Student: The binder covers a surface of helices and neighboring loops on its target, a CMP/dCMP-type deaminase domain-containing protein from Plateaulakevirus.

The target sequence is: MENSIMSLQLAIKILESVPVQRGKQRLCSVITDRKGNVLSIGQNSYVKTHPLQARAAKRLGKEESCYLHSEIDAVRRLGRDAHKARNIYVARLDKQGNTAIAKPCEICQSVIDMMNLNVEYTI

The starting design, a 67-residue minibinder with two helices, is: QSEEEKEEIMNQARVEAVKIITDISDSEMRILKAGGKSMLREIERLWKDFMRKLEILKNETLRKLNQ

Predicted structure:
């Protein structure tokens, strides 16, 4: 059995317990070692900022500046396990509970490349 | 270089990358919580500095791997 299937499914299962909220995406990243053991789990989170600042960011197309990406959250949570990291699995669910495209953004992909991680994500 | 040495070089690079990301993530959170007038400009500057540090780390790591 491929450990990548189980790890991506773990990320999906975590998201199934996250409530749907208007205007908010549900994303989860799981990082594993070479054998598929889970090292860390990250989730996106939205930081409440001043409403006018959040509105300005949305108007300028910079909404990503107002939330923590699940990939970054997973990486920072590696701590002492950083050297073991080999795979990252990124899942997203839409409001209907179906998997949706979770391709890492440019910044997250640069981190993935630097750490030489294999990446899989929902489509 | 042996495969063991290359693996250790990559392990060290991963550790350093996590340190950089942790520092940047902490800084980003502080800027977001403050919510100041120049918040978006400060975050953009932070991300540019972050990408520069990653590029330096990448080049240093490649240099070691090719020795």

How is each substitution judged?

Tutor: Each is compared with the best design so far. All structures and outcomes here are computed predictions, with no binding measurements behind them.

Student: The binder's G36, in the loop between its helices, makes a backbone hydrogen bond to the target's Q53. Does the G36F variant hold on as well as before?

Tutor: No, it is predicted to hold on far less well. No reliable bound structure emerges, so the cause is uncertain. The turn may need glycine's flexibility or lack room for a ring.

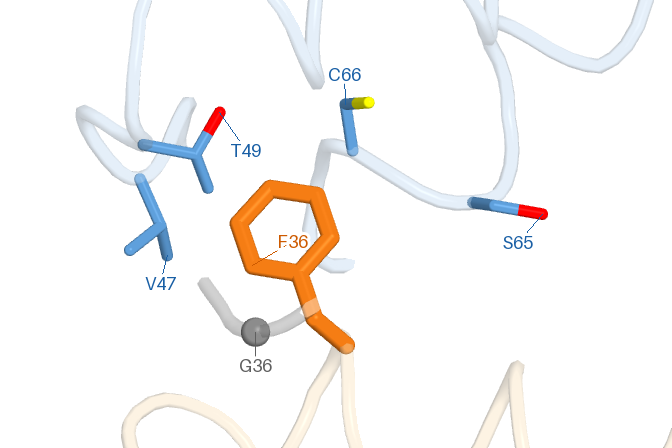
G36F laid onto the earlier design's pose, with the old residue gray, the new one orange and target residues V47, T49, S65 and C66 blue. The close-ups each come from a single predicted structure, whose polar contacts are dashed; only those that persist from model to model count as bonds in the text.

Student: Its loop neighbor G35 only grazes the target's Q53. Would G35H make binding worse or better?

Tutor: Far worse, by prediction, and again the binder cannot be placed with confidence. With so little contact to lose, the likelier problem is loop shape, since glycine allows backbone angles that strain other residues.

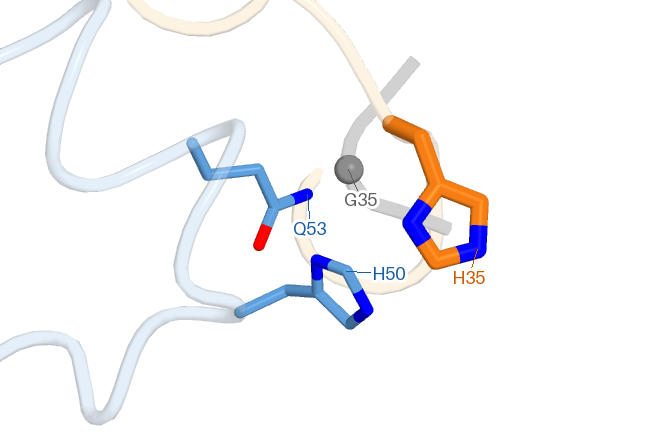
G35H beside target residues H50 and Q53.

Student: M39, on the binder's second helix, rests against the target's Q53. Is M39Q a good or bad idea for binding?

Tutor: Neither, really. Predicted binding holds steady, so the starting design stays. The glutamine meets the target's L52 instead, and contacts shift elsewhere, suggesting that the interface can adjust to losing this methionine.

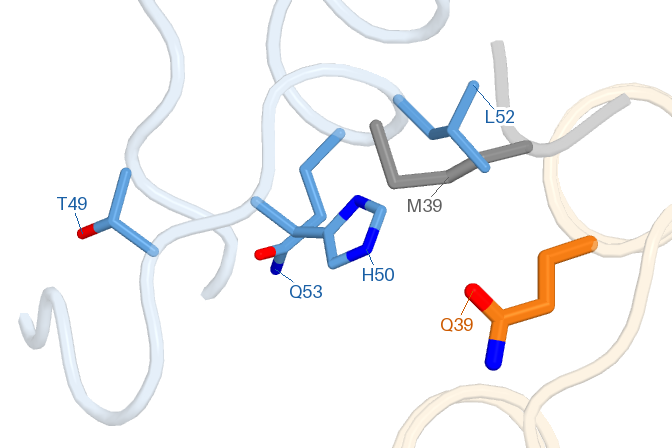
M39Q with target residues T49, H50, L52 and Q53.

Student: T22, on the binder's first helix, hardly reaches the target's R76. Does T22V keep the same grip?

Tutor: Yes, and the predicted grip is even better, so T22V is carried forward. Valine packs against R76. Replacing threonine's hydroxyl with a methyl probably suits the hydrocarbon stretch of that arginine.

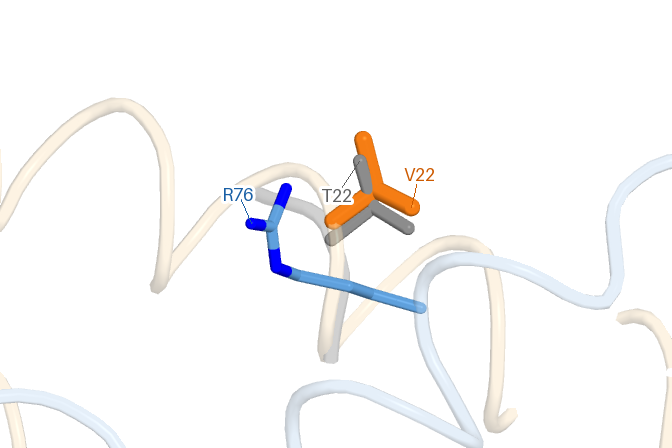
T22V next to target residue R76.

Student: The binder's L54, on the second helix, lies against the target's S110, V111 and M114. Would L54R weaken binding or strengthen it?

Tutor: It is expected to weaken it. Arginine hydrogen-bonds to S110 and still touches M114 but loses V111, while the binder's K58 and T61 come off M114. The new polar contact apparently cannot repay the lost hydrophobic packing.

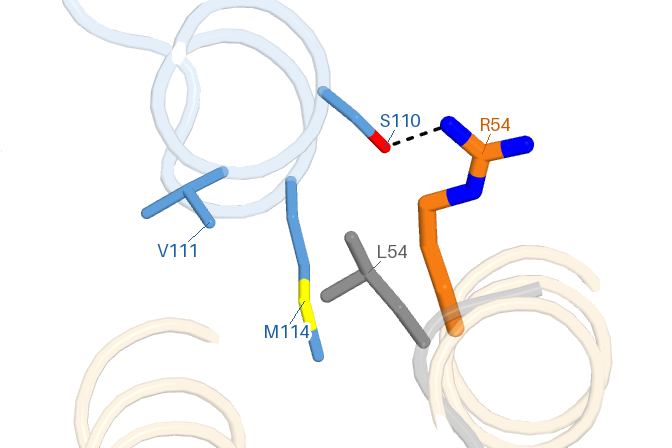
L54R with target residues S110, V111 and M114.

Student: A17, on the binder's first helix, sits against the target's M115. Is A17G a good idea or a bad one?

Tutor: A bad one, as predicted binding drops. Glycine gives up M115 and merely brushes the target's M114, which loses contact with the binder's K58 and T61. Removing the methyl probably costs both packing and helix stability.

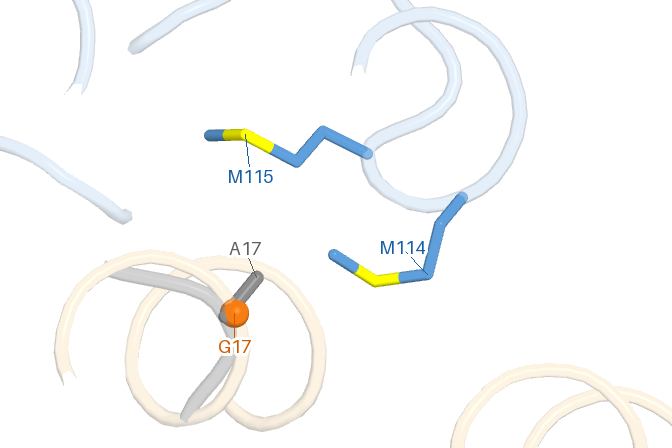
A17G near target residues M114 and M115.

Student: If that alanine against M115 becomes tyrosine, does the A17Y variant hold on as well?

Tutor: No, its modelled hold is far weaker. Tyrosine touches both M114 and M115, but the binder's L57 and T61 lose M114. The ring may crowd the second helix away. Alanine seems large enough to pack yet small enough to fit, and it stays.

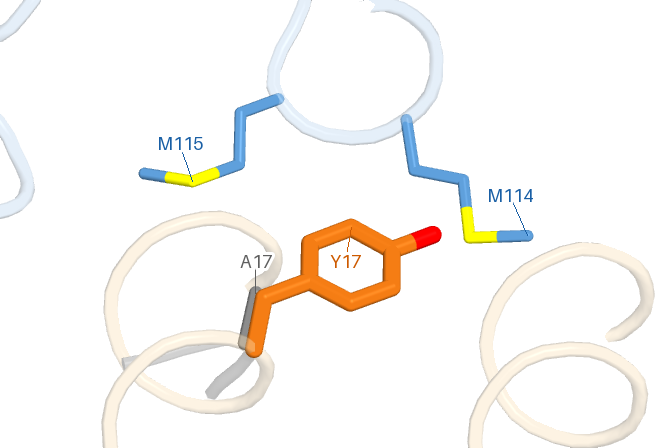
A17Y near target residues M114 and M115.

Student: In the best design so far, I43 on the second helix has no consistent target contact. Would I43K make binding worse or better?

Tutor: Neither, in the prediction, and I43 remains. Lysine forms a hydrogen bond to the backbone of the target's S65, but the cost of taking a charged group partly out of water may cancel that gain.

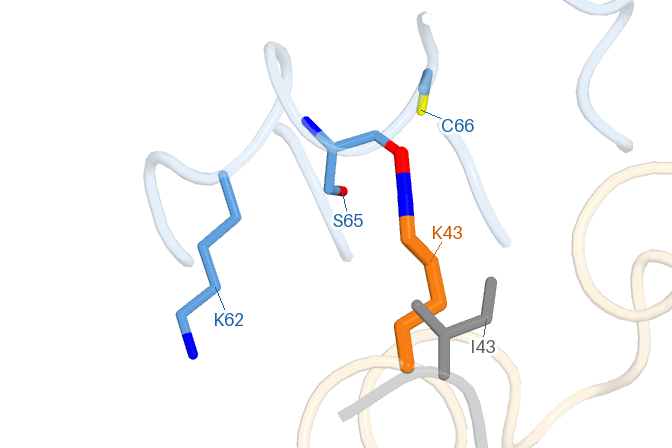
I43K with target residues K62, S65 and C66.

Student: R14, on the binder's first helix, packs against the target's H83, R86 and M115, despite R86's like charge. It also hydrogen-bonds to the target backbone at A85, M115 and N116. Is R14P good or bad for binding?

Tutor: Bad. Predicted binding falls sharply, and no dependable pose remains. Proline cannot supply those hydrogen bonds and tends to break helices, so either effect, or both, could be responsible.

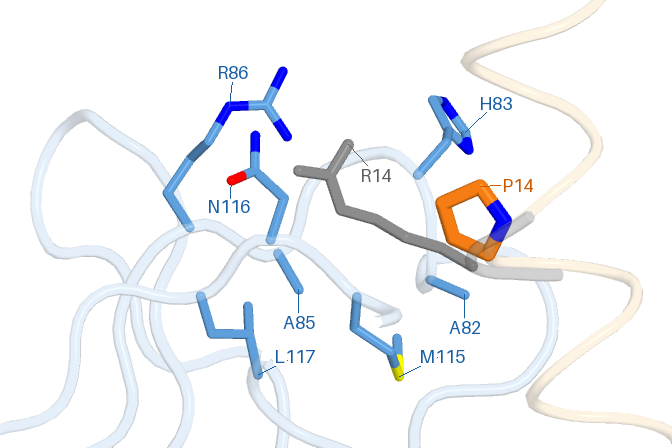
R14P with target residues including H83, A85, R86, M115 and N116.

Student: The binder's L40, on the second helix, touches the target's A56 and L60. Does L40I hold on as well as before?

Tutor: Yes, about as well by prediction, so leucine stays. Isoleucine keeps A56 and meets the target's R59 in place of L60. This spot seems to accept either hydrophobic shape.

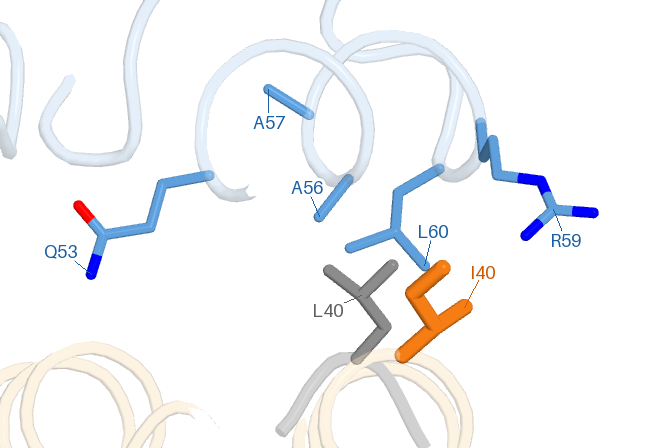
L40I with target residues Q53, A56, A57, R59 and L60.

Student: Returning to the binder's M39, against the target's Q53, would M39A hurt binding or help it?

Tutor: Neither, as modelled, and it is not kept. Alanine only skims the target's L52. Since glutamine is tolerated too, the methionine side chain probably contributes little.

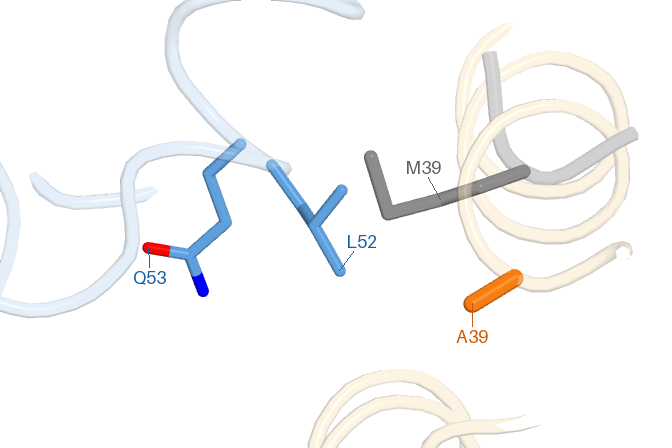
M39A beside target residues L52 and Q53.

Student: I21, on the binder's first helix, nestles among the target's V75, R76 and V111. Is I21W a good or bad idea?

Tutor: A bad idea, with a large fall in predicted binding. The binder has no trustworthy placement, leaving no contacts to interpret, but tryptophan is probably too bulky for the space between these target helices.

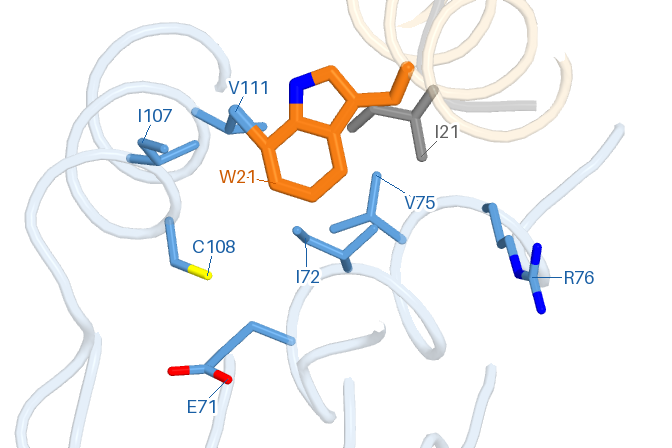
I21W with target residues including I72, V75, R76, I107 and V111.

Student: With I21V at that same spot among V75, R76 and V111, does the binder hold on as well?

Tutor: Yes, and it is predicted to hold on even better, so I21V joins T22V. Valine keeps the same partners. The binder's V18 gains the target's M115, although its L54 and K58 lose M114. A smaller side chain may let the first helix settle more comfortably, which also fits the tryptophan result.

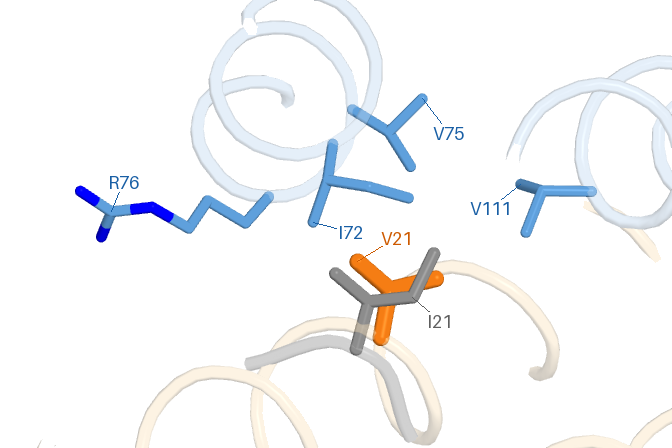
I21V with target residues I72, V75, R76 and V111.

Student: E28, further along the binder's first helix, makes only glancing contact with the target's S65. Would E28L make binding worse or better?

Tutor: Better, according to the prediction, and E28L is kept. Leucine packs against the target's Y67 and L68. The binder's S25 also reaches L68, and its W47 hydrogen-bonds to the backbone of S65. This hydrophobic patch of loop likely suits leucine better than a charged glutamate.

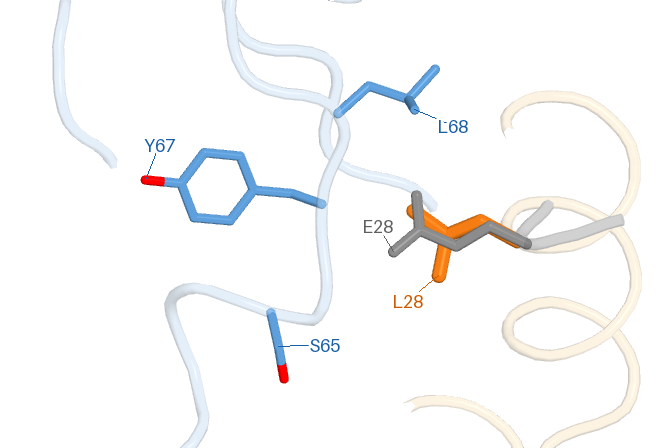
E28L with target residues S65, Y67 and L68.

Student: The binder's E44, on the second helix, forms a salt bridge with the target's K62. Is E44D good or bad for binding?

Tutor: Neither. Expected binding is about level, and E44 stays. The shorter aspartate scarcely reaches K62, so the bridge seems to be worth little, as is common when water competes for the charges.

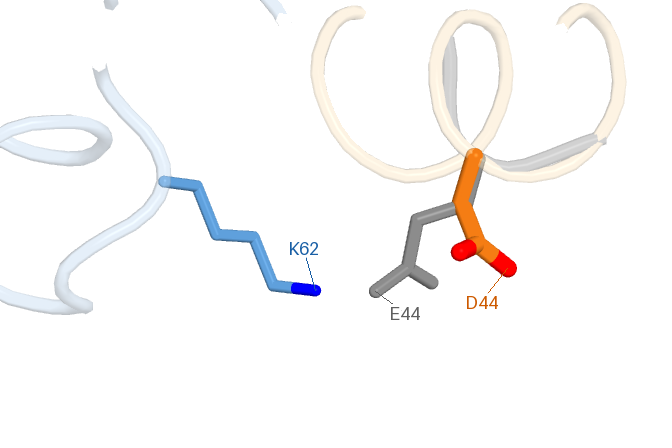
E44D beside target residue K62.

Student: E7, early in the binder's first helix, forms salt bridges with the target's R34 and R86. Does E7D hold on as well as before?

Tutor: Yes, its predicted hold is about the same, so E7 remains. Aspartate has no lasting contact with the target, suggesting that these bridges are also dispensable.

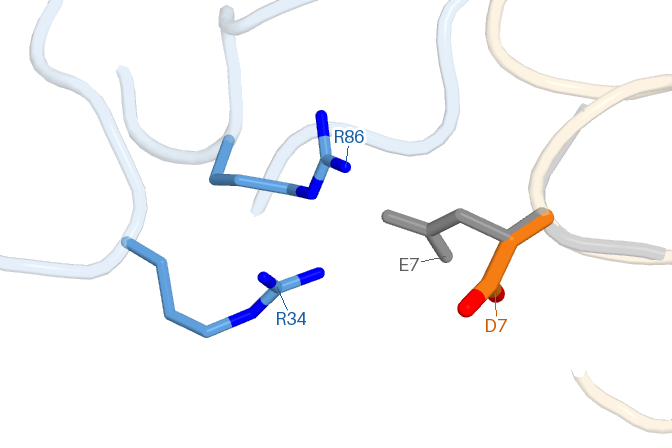
E7D with target residues R34 and R86.

Student: Which design is best overall?

Tutor: T22V+I21V+E28L, which is predicted to bind far better than the start and has a confidently modelled interface.

Its sequence is: QSEEEKEEIMNQARVEAVKIVVDISDSLMRILKAGGKSMLREIERLWKDFMRKLEILKNETLRKLNQ

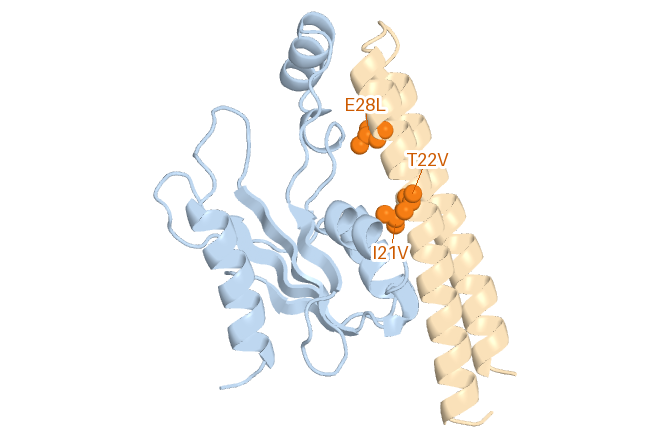
The whole final complex, with the target pale blue, the binder pale orange and the side chains of T22V+I21V+E28L as orange spheres.

Student: What does this target want from a binder?

Tutor: The predictions favor closely fitting hydrophobic side chains along the binder's first helix: alanine at 17 against the target's M115, valine at 21 among V75, R76 and V111, valine at 22 against R76, and leucine at 28 on Y67 and L68. They also favor keeping the binder's R14, with its hydrogen bonds to the target backbone, its hydrophobic L54, and its loop glycines G35 and G36. The binder's W47, F50 and M51 cover the target's I107, though no substitution tests their importance.

The things to avoid are large rings at binder positions 17 and 21, glycine at 17, proline at 14, arginine at 54 and bulky residues in the turn. Positions 39, 40 and 43 tolerate the substitutions tried, and the salt bridges from E7 and E44 can each be lost with little change in predicted binding.